W39 sits on a helix of the YgjP-like metallopeptidase domain-containing protein of a Bacillota bacterium, its broad indole ring marking a site that combines a strand edge with helical surfaces. The structures described here are computed, so every effect on binding is a prediction and none is a measurement.

The target sequence: MDVFQIPLILVPEDRKTIQIKLVAGAGEGDCRIKFPAIWLKRKKYLVLMIDKVYWHLLAQYHTAELQSHTAELNRLYFKFNYNDVRYHRQFRRWGSCSSLRNINLSHRLIGSPRQLQDYVILHELAHLQHLNHGKEFWDLVATTGFIPKTIRKEIEIYGRDWQNSYYQWYHQILKSV

The starting design, a 70-residue minibinder: MDDEEEEEIELESGGRRGVFRLRRRRRRDGRVEIVARVKEEDAVALVYILLSDPDVSDDEKELFEEFLRD

In silico complex, binder last:
Amino acid sequence: MDVFQIPLILVPEDRKTIQIKLVAGAGEGDCRIKFPAIWLKRKKYLVLMIDKVYWHLLAQYHTAELQSHTAELNRLYFKFNYNDVRYHRQFRRWGSCSSLRNINLSHRLIGSPRQLQDYVILHELAHLQHLNHGKEFWDLVATTGFIPKTIRKEIEIYGRDWQNSYYQWYHQILKSV
Amino acid sequence: MDDEEEEEIELESGGRRGVFRLRRRRRRDGRVEIVARVKEEDAVALVYILLSDPDVSDDEKELFEEFLRD
């Protein structure tokens, strides 16, 4: 499912709350947003609010898939212990692994090509064993068959394309209001 | 009733608190429905939280600034 192609249907109404409803499945989806008509006087703030909530909905929709996917990769490669894995709104990192063994993937990876997700997941799983990006860390990552130089170039290209789509997505929402 | 329990999402940044509620359920057609409900005061707070997020990159800051300027 292409996250930037999910139709956003904005419906001003006589109401006091904002409702954002994502319906998704079978490779299809839409998102209906019902909001107080007074927000038409501050459309840009409405778009920013939609941004803040929308990616939370996508993360919730894809959480079980990410958790299953991470468990499968861990079973295949490392068999390390971790607490949880989730998508999280973060722009500066593709992934993170906390001292409490919580793994976060950037929300930008929702709907990304499988090999990019696999690499980021395996990279963060490897941090459960080696916190620093020293030789032992990279030796561990190498056992996965990924070549970091190659896959990081692919992630860089994906990130640039994601950023361009995100910018255009903002304008598309604003025009639909 | 096939509804899951409603979850409350609380976010904080810069002394501001924003809350919204999520409910997830499976529809009869097999698709998943996720509904967020946001009170107006929380919607304003969520915008401030988005703009003040310390994990925002310089590119995203520039986007938000240009978007609000126009």

The binder's first helix rests against that tryptophan and continues along the target's Y45, L48, M49 and K52. Its third strand pairs with the target strand running from I18 to A24, while its second helix reaches the target's F91, Y166, Y167 and Y170. This design is the first reference, and each variant is built on and compared with the reference of the moment. Substitutions always refer to the binder.

L63->Q + F64->Y, in the second helix, is predicted to be tolerated. L63 lies against the target's Y166 and Y167; glutamine keeps only the latter but hydrogen-bonds to the target's Q163. Y64 preserves the phenylalanine's contacts with the target's L48 and Y170 and adds hydrogen bonds to R89 and Y166. The new polar bonds may only repay the cost of taking those groups out of water. The reference is unchanged.

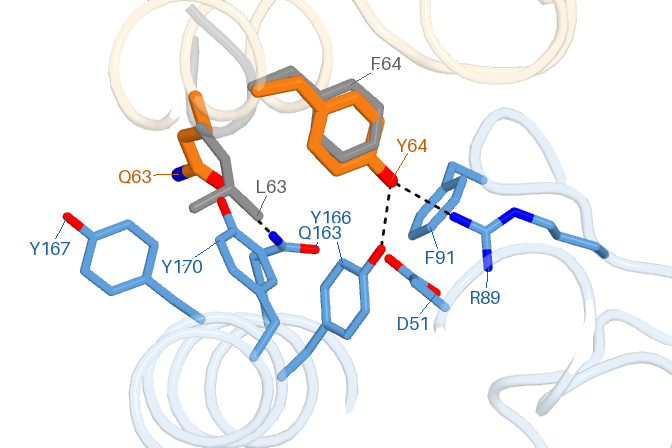
L63->Q + F64->Y near the target's R89, Q163, Y166, Y167 and Y170, with old side chains in gray, new ones in orange and target residues in blue. The close-ups each come from a single predicted structure, whose polar contacts are dashed; some don't hold up in repeat predictions, and the text doesn't count them.

I34->E + F64->Y is far less likely to bind, by the model, and yields no reliable complex. I34, on the third strand, normally sits against the target's L57, Q60 and Y61. Since Y64 was accommodated in the previous variant, suspicion falls on the glutamate, which would bring a charge into a largely nonpolar patch.

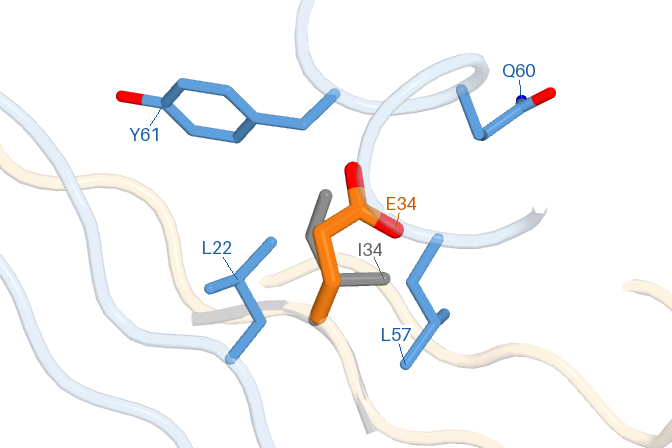
I34->E with the target's L22, L57, Q60 and Y61.

R31->Q + L51->I is predicted to be severely damaging. R31, early in the third strand, lies along the target's V23, A24 and G25; glutamine gives up G25 and bonds to the backbone of E28. Position 51, in the first helix, only grazes the target's L48 with either side chain, but the binder's nearby L46 and L50 lose contact with K52 and D51 respectively. A beta-branched isoleucine may disturb the helix, though these modest changes do not explain so large a loss.

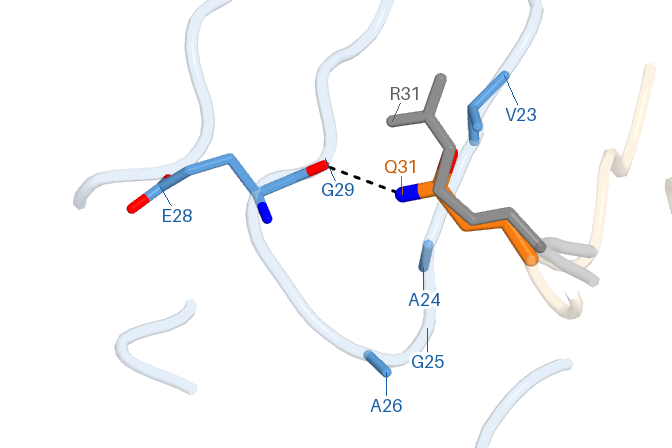
R31->Q beside the target's V23, A24, G25 and E28.

I34->F + V44->I is more likely to bind, by the model, and becomes the reference. F34 keeps the backbone hydrogen bond to the target's L22 and the contacts with L57, Q60 and Y61, and now also presses its side chain against L22. In the first helix, I44 meets W39 as valine did. Elsewhere the binder's E33 gains a salt bridge to the target's K21, while its L22 and R24 let go of Q60. Both larger side chains plausibly bury more nonpolar surface, and their contributions cannot be separated.

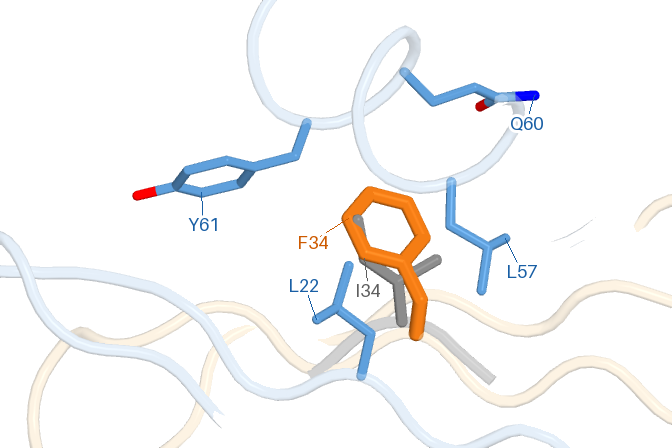
I34->F among the target's L22, L57, Q60 and Y61.

With R37->N + V38->T, the design is far less likely to bind, by the model, and no dependable pose emerges. In the reference, R37 only brushes the target's I18 and Q19, while V38 closes the strand pairing with a backbone bond to I18. Threonine has valine's shape but carries a hydroxyl, and asparagine is a poor strand former, so either could unsettle this end of the sheet.

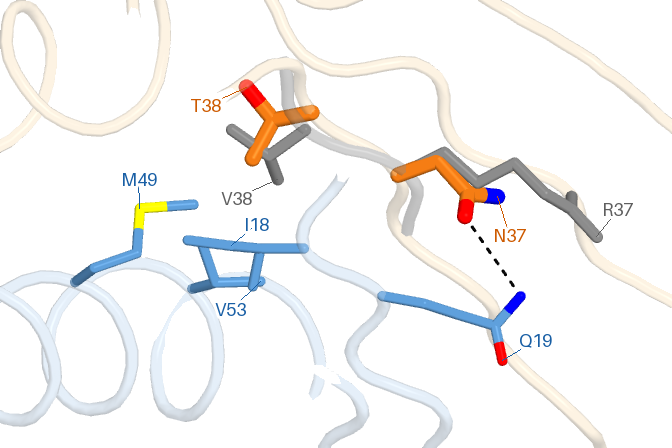
R37->N + V38->T near the target's I18, Q19, M49 and V53.

K39->N + R69->A is predicted to be tolerated, and the reference stays. Position 39, in the loop after the third strand, hardly meets the target's T17 before or after, and the same holds for position 69, at the end of the second helix, and the target's K44. Neither positive charge appears to matter much at these margins.

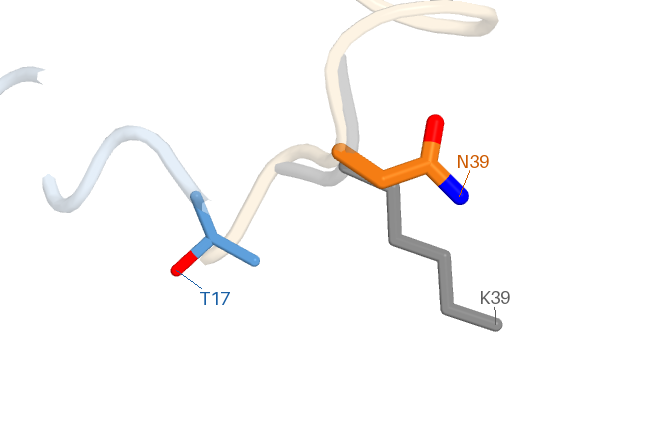
K39->N next to the target's T17.

For L22->A + E40->R, the predicted damage is severe, leaving no credible complex. The binder's L22, on the second strand, rests on the target's L57, which alanine would struggle to reach. E40, at the start of the first helix, forms a salt bridge with the target's R42, and arginine would turn that attraction into repulsion. Either change could account for the result.

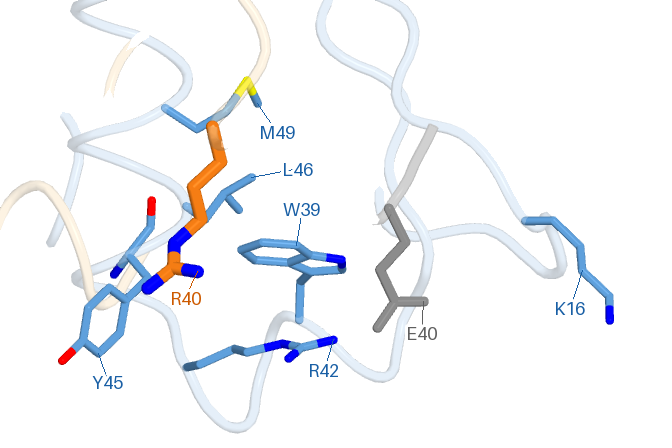
E40->R, laid onto the reference pose, near the target's K16, W39 and R42.

F34->Y + E66->T is about as likely to bind as the reference, by the model, and is not carried forward. Y34 retains all the phenylalanine's contacts and adds a hydrogen bond to the backbone of the target's Y61. E66, in the second helix, only skims the target's Y167, and threonine makes no lasting contact. Position 34 apparently has room for a hydroxyl, provided the ring remains.

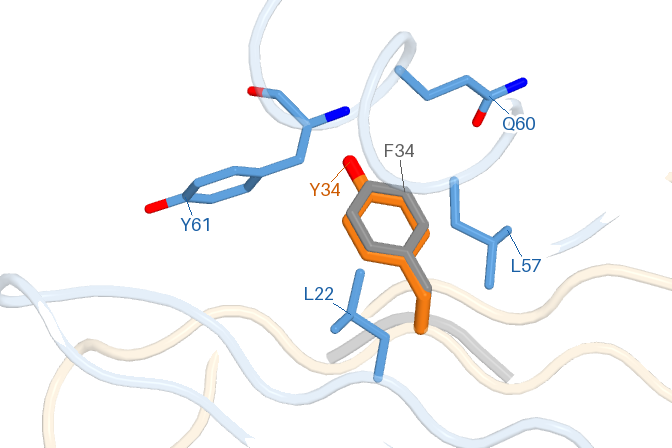
F34->Y with the target's L22, L57, Q60 and Y61.

F34->L + V35->Y is predicted to be damaging. Leucine still touches the target's L22, L57 and Y61 but no longer reaches Q60, and the binder's own L22 shifts from L57 to Q60. Y35, on the opposite face of the strand, meets the target's Q19 and K21 just as valine does. Poorer filling of the patch around position 34 is a reasonable inference, though the tyrosine may contribute.

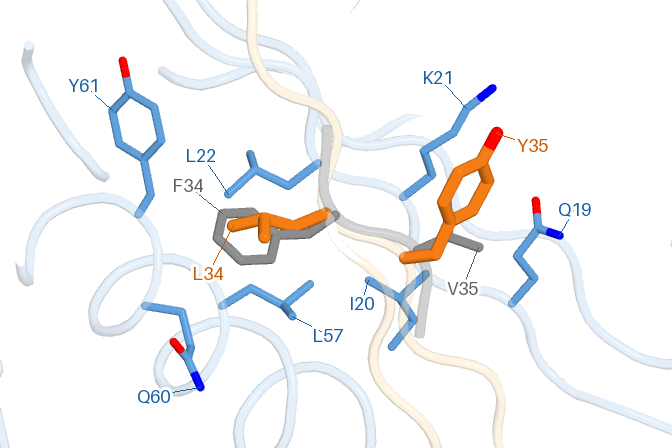
F34->L + V35->Y with the target's Q19, K21, L22, L57, Q60 and Y61.

A36->D + F67->Y is far less likely to bind, by the model, which cannot place the binder with confidence. A36, on the third strand, bonds to the backbone of the target's I20 and touches L57, an unwelcoming setting for a carboxylate. F67, in the second helix, nestles among the target's K44, V47, L48, Y170 and L174, where an added hydroxyl may lack room or a partner. The pair leaves the cause unresolved.

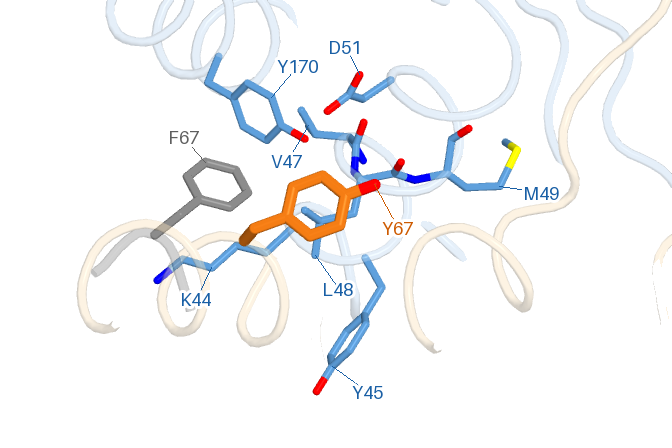
F67->Y, laid onto the reference pose, near the target's K44, V47, L48 and Y170.

L22->N + L51->A is predicted to be highly damaging, again without a trustworthy pose. The two leucines contact the target's L57 and L48 respectively, and both replacements remove nonpolar surface. Both variants that alter the binder's L22 fare badly, as do both that alter L51. These leucines may support the fold as well as the interface, although neither is changed alone.

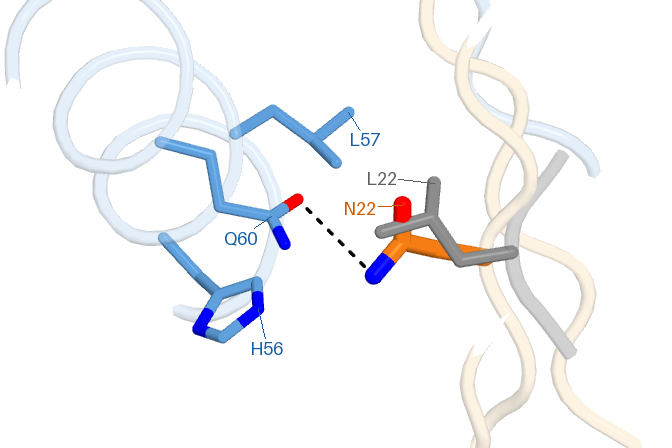
L22->N facing the target's H56, L57 and Q60.

The model makes F67->L + L68->D, at the end of the second helix, far less likely to bind. L67 keeps the backbone bond to the target's K44 and still touches L48 and Y170, but loses the ring's packing against K44, V47 and L174. D68 abandons the leucine's contacts with the target's Y45 and L48 and only glances off K44. Together they seem to uncover much of a hydrophobic surface, which a new salt bridge from the binder's E60 to R89 does not offset.

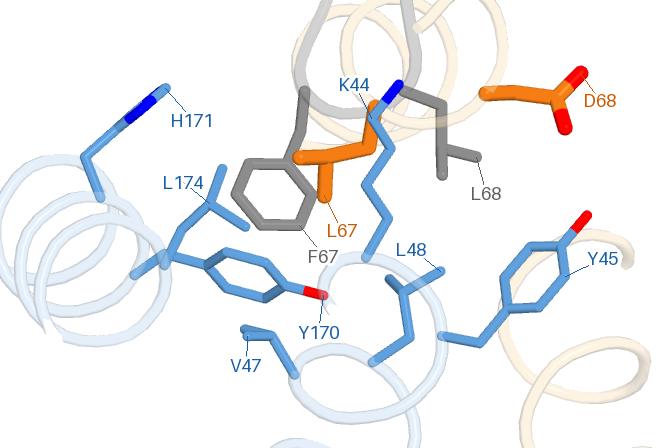
F67->L + L68->D near the target's K44, Y45, V47, L48, Y170 and L174.

E7->D + E60->L is predicted to be damaging. E7, on the first strand, has only a faint contact with the target's Q60, which aspartate loses. E60, in the second helix, lies on the target's F91 and hydrogen-bonds to Q163. Leucine touches F91, Q163 and Y166 but cannot make that bond, and the binder's L63 loses Y166. This suggests that extra nonpolar contact is a poor exchange for a well-placed polar partner here.

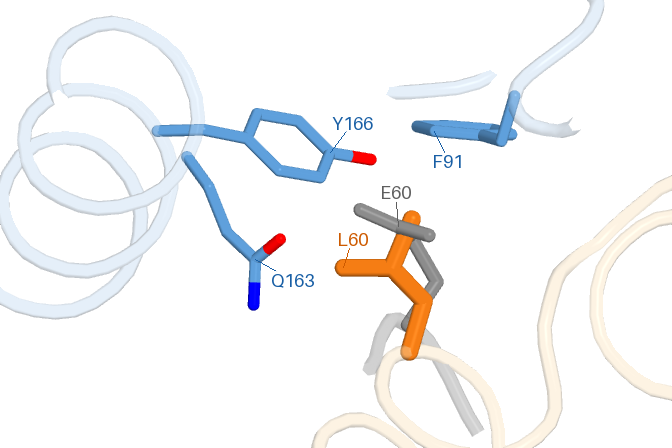
E60->L beside the target's F91, Q163 and Y166.

I49->V + L63->F is predicted to be advantageous and becomes the reference. In the first helix, V49 settles against the target's K52, which isoleucine only grazed. F63 keeps the leucine's contacts with the target's Y167 and Y170 and trades Y166 for H171, placing a ring among aromatic neighbours. The binder's L11, V38 and E40 also gain contacts with H56, M49 and W39 respectively, while its L46 leaves K52. Aromatic packing and a slight reseating of the binder may both help.

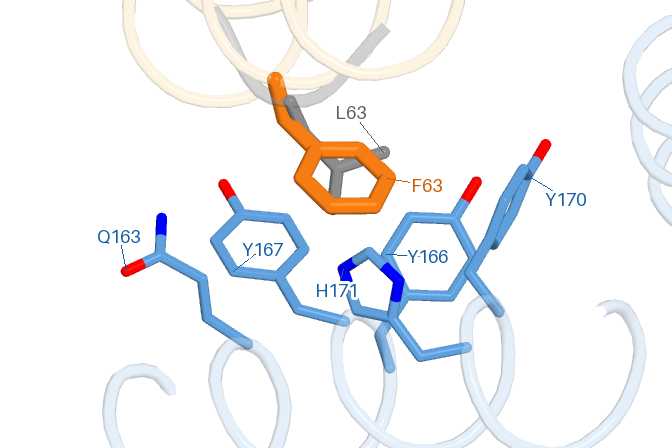
L63->F among the target's Y166, Y167, Y170 and H171.

V35->T + S57->T is predicted to be tolerated, leaving the reference in place. T35 meets the target's Q19 and K21 as valine does, and these polar neighbours probably suit a hydroxyl. T57, in the loop before the second helix, lies more firmly on the target's F91 and R92 than serine. The salt bridge from the binder's E33 to K21 disappears, so small gains and losses may cancel.

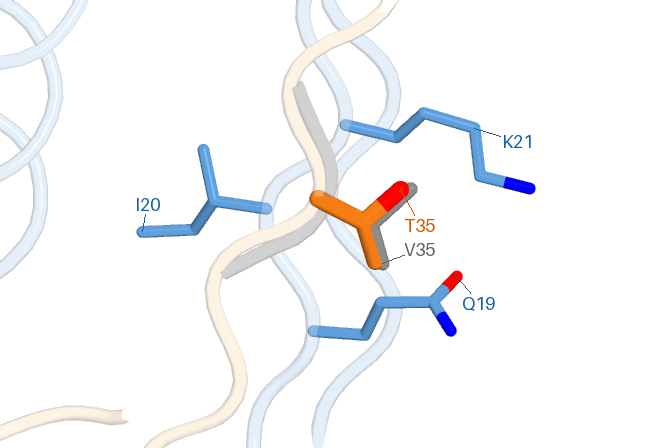
V35->T beside the target's Q19, I20 and K21.

The best design overall carries I34->F + V44->I + I49->V + L63->F. It has a confidently predicted interface and is far more likely to bind than the starting design, by the model.

The final sequence: MDDEEEEEIELESGGRRGVFRLRRRRRRDGRVEFVARVKEEDAIALVYVLLSDPDVSDDEKEFFEEFLRD

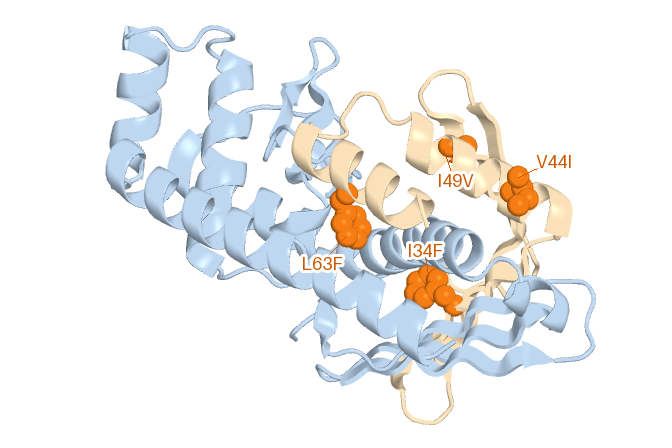
The whole final complex, with the target in pale blue, the binder in pale orange and the side chains that differ from the start as orange spheres.

The predictions favor a binder that pairs a strand with the target's I18 to A24 and covers the neighbouring helices with nonpolar side chains. Binder position 34 does best with an aromatic ring, phenylalanine or tyrosine, against the target's L22, L57, Q60 and Y61, supported by leucine at 22 and small nonpolar residues at 36 and 38. The first helix offers aliphatic side chains at 44, 47, 49 and 50 to the stretch from W39 to K52. In the second helix, the favored arrangement is phenylalanine at 63, a ring at 64, phenylalanine at 67 and leucine at 68, spanning the target's Y45, L48 and Y166 to L174.

Polar groups belong where they have partners, as with the binder's E40 opposite R42 and E60 opposite Q163, while margins such as 39, 66 and 69 appear permissive. Because substitutions come in pairs, these preferences remain inferences. The predictions argue against charges in the nonpolar patches, smaller side chains at 22, 34 or 67, and changes to R31 or L51, and they give no sign that an added hydrogen bond is enough to improve a design.